Editing an antibody against YtxJ

The target is the bacillithiol system redox-active protein YtxJ from Bacteroidota, possibly a single domain of it: MGLFDKMFSSEKKQEKEEKSVTPWIDLNSMAQLDQLEERSKERTVAILKHSTTCGISRMVLKMFESDYNLDENEPIDLYFLDLRAHRDISNAIAERLRVKHESPQLIVLKNGEVVHHSSHQAISADKLKELI

The starting binder is an antibody Fv, numbered sequentially along each chain: VH: DVQLQESGPSLVKPSQTLSLTCSVTGDSIEWDNWSWIRKFPGNRLEYMGFVMDSESALYNPSLKSRISITRDTSKNQYYLDLNSVTTEDTATYYCANDGLEYWGQGTLVTVSA VL: DIVLTQSPATLSVTPGNSVSLSCRASQSVDDDLHWYQQKSHESPRLLIKYASELESGIPSRFSGSGSGTDFTLSINSVETEDFGMYFCQQNNGFPYTFGGGTKLEIK

Modelled complex:
Amino acid sequence: MGLFDKMFSSEKKQEKEEKSVTPWIDLNSMAQLDQLEERSKERTVAILKHSTTCGISRMVLKMFESDYNLDENEPIDLYFLDLRAHRDISNAIAERLRVKHESPQLIVLKNGEVVHHSSHQAISADKLKELI
Amino acid sequence: DVQLQESGPSLVKPSQTLSLTCSVTGDSIEWDNWSWIRKFPGNRLEYMGFVMDSESALYNPSLKSRISITRDTSKNQYYLDLNSVTTEDTATYYCANDGLEYWGQGTLVTVSA
Amino acid sequence: DIVLTQSPATLSVTPGNSVSLSCRASQSVDDDLHWYQQKSHESPRLLIKYASELESGIPSRFSGSGSGTDFTLSINSVETEDFGMYFCQQNNGFPYTFGGGTKLEIK
């Protein structure tokens, strides 16, 4: 059963009466890319690659934000990459981290290494809890 | 500056496979997802599905056993195959990006014995 | 599937007058509702995205409003070039769906 079947079923995940604000850090420069690799030695680093005009990417982003409920004190930096504005950063991620480019795509780093990547319907904020 | 152009047969016999090509110019197809839409006689539009940059695809459940959408980044093209067609598949077929911002001109495909 | 019901099916208007076209969804689509124009022998043309965002290059006499299930496309001071078919489309749930269309014609 694919995750899109769950996304289109009558049972979507519903947050309780309060939802956490998703603490996005905009990834908009190559210098930030260098810094986040070093940051991953001390914190979990997650990068969500998103296409702002893509319907599937928007659908996945909405579900990710809806399901996100990590405490702001958790040791995670959560980056947002606009693929249309920053193809150079996307290419560098694929080359340096050796992860084939996909859109949307979630990549998670710890200690300078990719510990998880998922794409499209497989992207889930619940996965981040497992990787902290 | 992105332009899309459909090509393929205008007449297909029942039970055959309808195969269409979309040629994209002005940008590389690797940076978007790519859709097929069809318009039936009587102005009813149906979203058929799209292919992603990973080459996986998502299809309208009404078509899922008959449809395949694939792409070839080296040719900057993507394709529709619709198997086992009937006269009810007669429609104008459009290619478009996932956001449905850029559309091809459309190609009428008639399914007739 | 999410059904989009457009009304009226046909709308006759004298150029210079203003009109509103309705699209109603069978369940909430949030603001994931888009409007297209299609003239004879042309491809659909995006007018409004996400209920109310005017697409670049579209005249400001077009506007969109609504959220959830009830949406409106408004055309202030209709011009002769505006006659044709208008479709709403949702991408809140898959499969994406279109409304049945409203034909805007000269009165």

The site combines target residues T53 to K62, a patch around R84 and R87, and loops bearing H101 and H120. Every structure and binding effect described here is predicted by computation, not measured. Each mutant is compared with the template, the best design so far.

Problem. Heavy G99, in CDR-H3, grazes target T53. Indicate whether G99→R raises, lowers, or preserves binding.

Solution. It lowers predicted binding sharply, and the template stays. The mutant has no reliable modelled placement, so contacts cannot explain the loss. Arginine may be too bulky here.

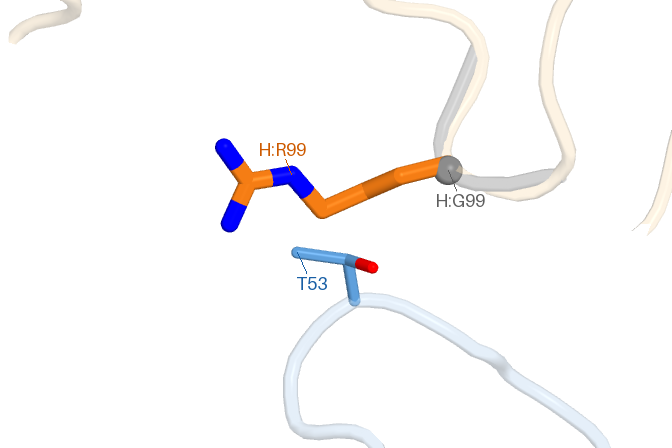
Heavy G99→R near target T53, with the old side chain gray, the new one orange and the target blue. Each close-up shows one of several predicted models, with close polar atoms joined by dashes; the text counts only contacts that most of the models share.

Problem. In CDR-H2, heavy M52 rests against target F4 and H120, while heavy D53 touches target E102 and hydrogen-bonds to H120 and the S103 backbone. Does a mutant with M52→F and D53→N outperform the template?

Solution. Yes, it is predicted to, and both edits are kept. F52 lies against target I56 and H120, and N53 hydrogen-bonds to the target H101 backbone. Removing a negative charge beside target E102 may help, as may the ring, but their effects are not separated.

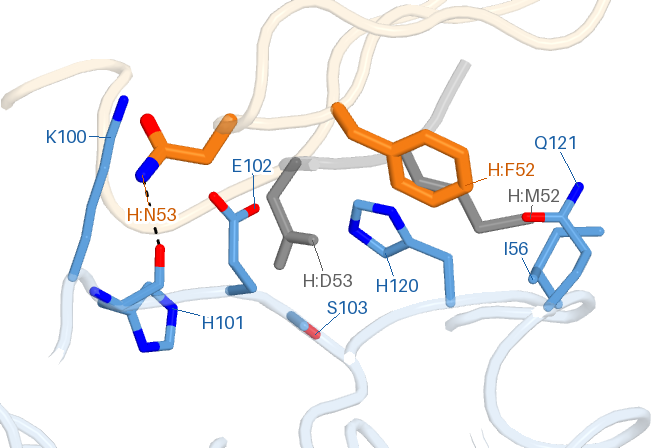
Heavy M52→F and D53→N near target I56, H101, E102 and H120.

Problem. Light Y50, in CDR-L2, meets target R58 and the T52 backbone. In CDR-L3, light N91 and Y96 touch target G55, and Y96 hydrogen-bonds to the I56 backbone. Does the binder bind better with Y50→L, N91→S and Y96→M?

Solution. Yes, better by prediction, and all three enter the template. L50 contacts target C54 and R58, S91 hydrogen-bonds to the C54 backbone, and M96 touches G55 and M59. Slimmer side chains may together fit this stretch more closely.

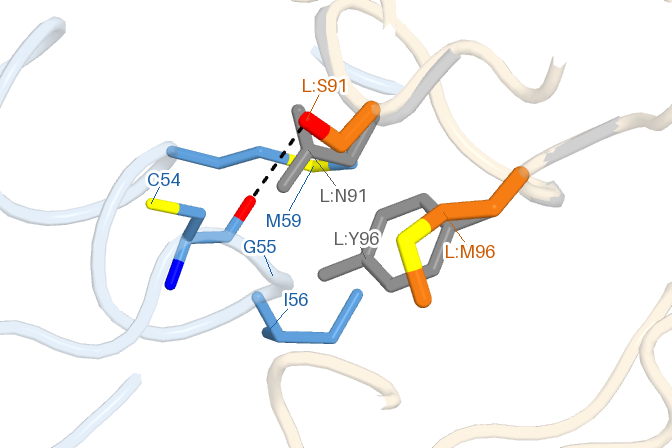
Light N91→S and Y96→M near target C54, G55, I56 and M59, with the old binder laid onto the new pose.

Problem. Light D32, in CDR-L1, forms salt bridges with target R58 and K62, and light L50 touches target C54 and R58. Are D32→H and L50→E worth making?

Solution. Probably not; binding is predicted to fall, so both are dropped. H32 only leans on target K62, E50 touches C54 without pairing with R58, and light D31 loses its bridge to R58. The missing charge pairs are a likely cost.

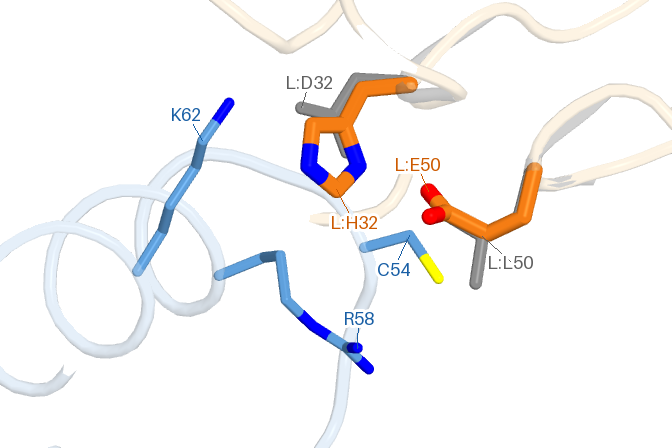
Light D32→H and L50→E near target C54, R58 and K62.

Problem. Heavy W31, in CDR-H1, lies across target R87, S90, N91 and H101. Will W31→Y bind worse?

Solution. No, about equally in the prediction, and W31 stays. Tyrosine still covers target R87 and H101 and hydrogen-bonds to N91, which may offset its smaller ring.

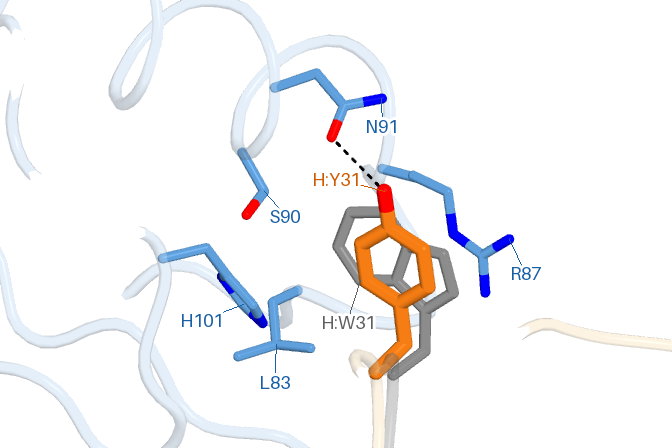
Heavy W31→Y near target R87, S90, N91 and H101.

Problem. Heavy F50, in CDR-H2, sits against target I56. Which direction does binding move with F50→N?

Solution. Upward, as computed, and N50 joins the template. Asparagine touches the same target residue, so the contacts leave the gain unexplained.

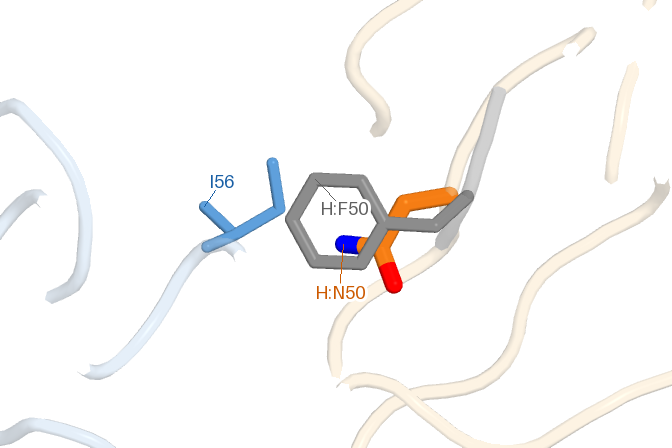
Heavy F50→N beside target I56.

Problem. Heavy G99 skims target T53, C54 and G55, and light N92, in CDR-L3, skims target M59 and K62. Do G99→E and N92→Q raise, lower, or preserve binding?

Solution. They lower predicted binding greatly and are discarded. E99 bridges to target R84 and bonds to the T53 backbone, and Q92 bonds to K62. Yet hydrogen bonds vanish between heavy D98 and target T53, and between light S91 and target C54. Crowding at heavy 99 could outweigh the new contacts.

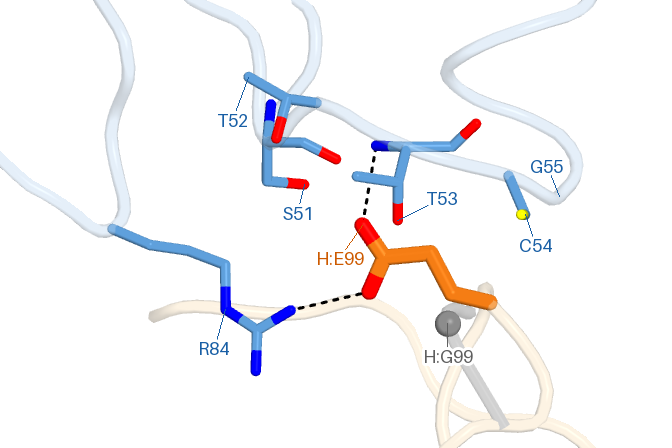
Heavy G99→E near target T53, C54, G55 and R84.

Problem. Heavy D98, in CDR-H3, nestles against target G55 and I56, hydrogen-bonding to T53, S57 and the backbone of I56 and S57. Does D98→E outperform the template?

Solution. No, they are predicted to perform alike, and D98 remains. Glutamate loses the bond to target T53 but keeps those to I56 and S57, suggesting that either carboxylate serves.

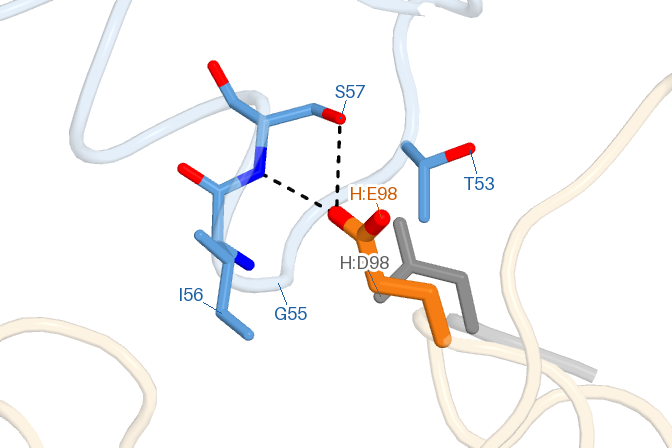
Heavy D98→E near target T53, G55, I56 and S57.

Problem. Heavy G99 lightly touches target T53 to G55, and light D32 pairs with target R58 and K62. Is binding better with G99→P and D32→E?

Solution. No, it is predicted to be worse, and neither is kept. E32 retains the salt bridges, while P99 presses on target T53 and C54. Heavy D98 and light S91 lose the same bonds as in the G99→E mutant, which casts suspicion on proline without isolating it.

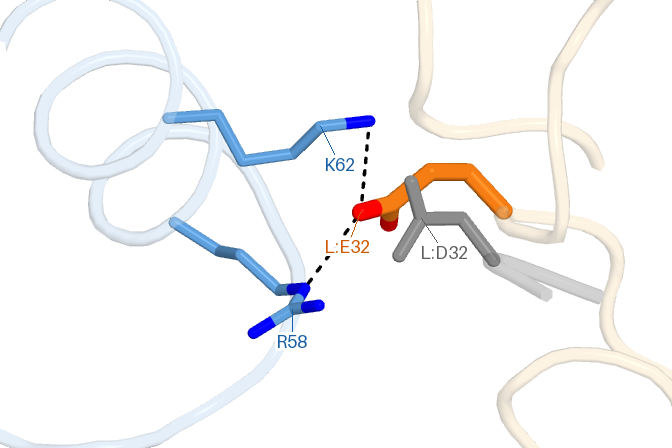
Light D32→E near target R58 and K62.

Problem. Light L50 rests on target C54 and R58. Is L50→Y, restoring the starting residue, worth it?

Solution. Probably not; predicted binding falls, and L50 stays. Tyrosine touches the same residues, but light D31 and D32 lose their salt bridges to target R58. The ring may push that arginine away from its partners.

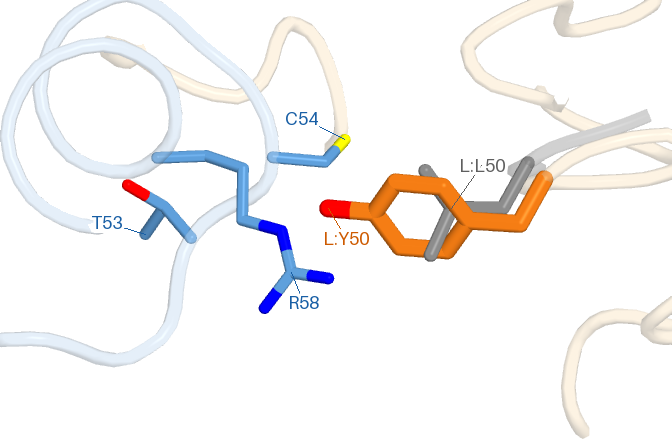
Light L50→Y near target T53, C54 and R58.

Problem. The backbone of heavy E30, in CDR-H1, hydrogen-bonds to target H101, and heavy F52 contacts target I56 and H120. Will E30→K with F52→L bind worse?

Solution. Yes, much worse in the prediction, so the template stands. K30 only brushes target N91 and H101, L52 loses I56, and heavy N53 and S54 lose their bonds to target H101 and E102. Either edit could be loosening the hold on that loop.

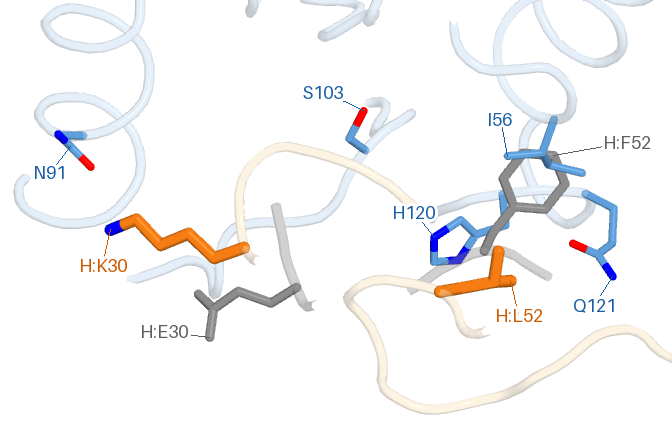
Heavy E30→K and F52→L near target I56, N91 and H120.

Problem. Light L50 lies against target C54 and R58. Which way does binding move with L50→M?

Solution. Nowhere; the prediction stays about flat, and L50 is retained. Methionine makes the same contacts, so a nonpolar side chain without a ring seems to suit this spot.

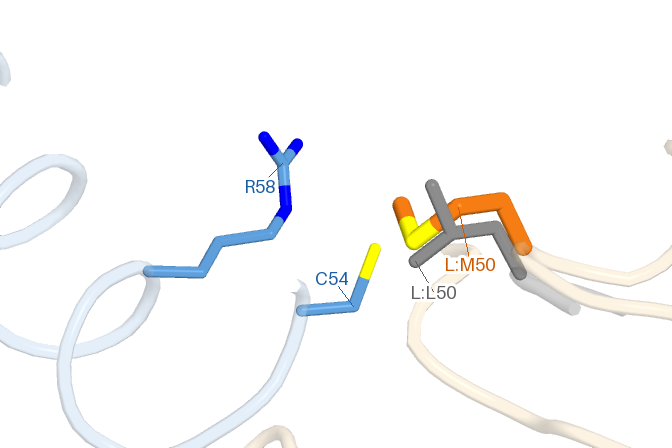
Light L50→M near target C54 and R58.

Problem. Heavy D98 hydrogen-bonds to target T53, I56 and S57. Indicate whether D98→H raises, lowers, or preserves binding.

Solution. It lowers predicted binding and is set aside. Histidine still bonds to target T53 and S57 but not the I56 backbone, and light S91 loses its bond to target C54. A carboxylate probably suits these backbone NH groups better than a ring.

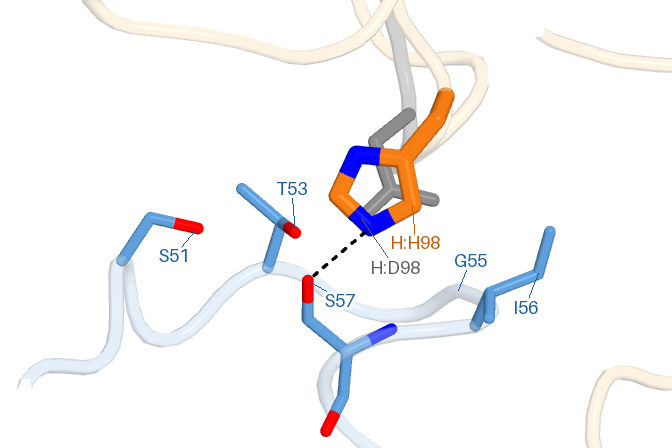
Heavy D98→H near target T53, G55, I56 and S57.

Problem. Heavy D27, in CDR-H1, pairs with target R87, heavy E30 bonds to target H101, and heavy N50 touches target I56. Does a mutant with D27→E, E30→D and N50→A outperform the template?

Solution. No, it is predicted to underperform by far, and none is kept. E27 holds the salt bridge, but D30 hardly reaches target H101 and A50 has no consistent contact. The binder shifts position, and the blame cannot be assigned to one edit.

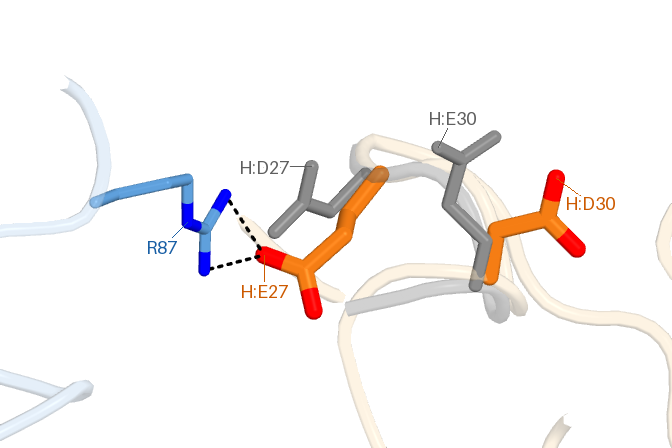
Heavy D27→E and E30→D with target R87, the old binder laid onto the new pose.

Problem. Heavy L58, in CDR-H2, grazes target I56, and light S91 hydrogen-bonds to the target C54 backbone. Is binding better with L58→R and S91→V?

Solution. No, predicted binding is far worse, and the template stands. R58 of the heavy chain lies against target I56, while V91 touches target G55 but has no hydroxyl for bonding. The binder moves, and heavy E30, W31 and D98 lose contacts. Either edit may be responsible.

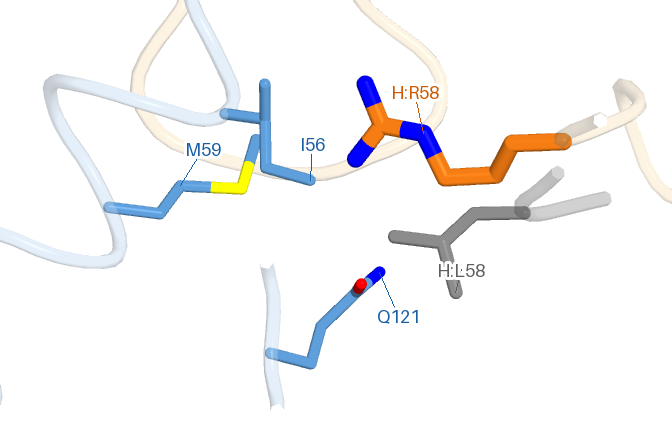
Heavy L58→R near target I56, M59 and Q121.

The best design carries heavy F50→N, M52→F and D53→N with light Y50→L, N91→S and Y96→M. Its modelled interface is confident, and it is predicted to bind far better than the start: VH: DVQLQESGPSLVKPSQTLSLTCSVTGDSIEWDNWSWIRKFPGNRLEYMGNVFNSESALYNPSLKSRISITRDTSKNQYYLDLNSVTTEDTATYYCANDGLEYWGQGTLVTVSA VL: DIVLTQSPATLSVTPGNSVSLSCRASQSVDDDLHWYQQKSHESPRLLIKLASELESGIPSRFSGSGSGTDFTLSINSVETEDFGMYFCQQSNGFPMTFGGGTKLEIK

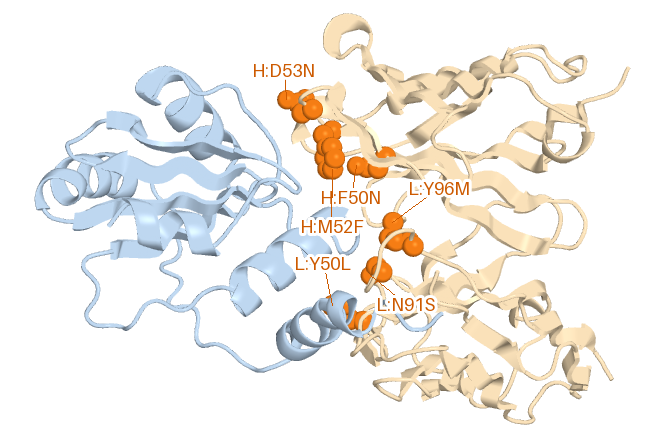
The final complex, with the target pale blue, the binder pale orange and the changed side chains as orange spheres.

The predictions favor a close fit around target T53 to S57: a carboxylate at heavy 98, glycine at heavy 99, asparagine over phenylalanine at heavy 50, and leucine or methionine at light 50. Light S91 and M96, heavy F52 and N53, and the retained heavy E30 also feature, though they were tested only in combinations. An aromatic ring at heavy 31 covers target R87 and H101. Acidic residues meet the target's positive charges: light D30, D31 and D32 face R58 and K62, heavy D27 faces R87, and heavy D32 and E101 face R84.

The predictions argue against adding a side chain at heavy 99, placing histidine at heavy 98 or tyrosine at light 50, and giving up the salt bridges to target R58.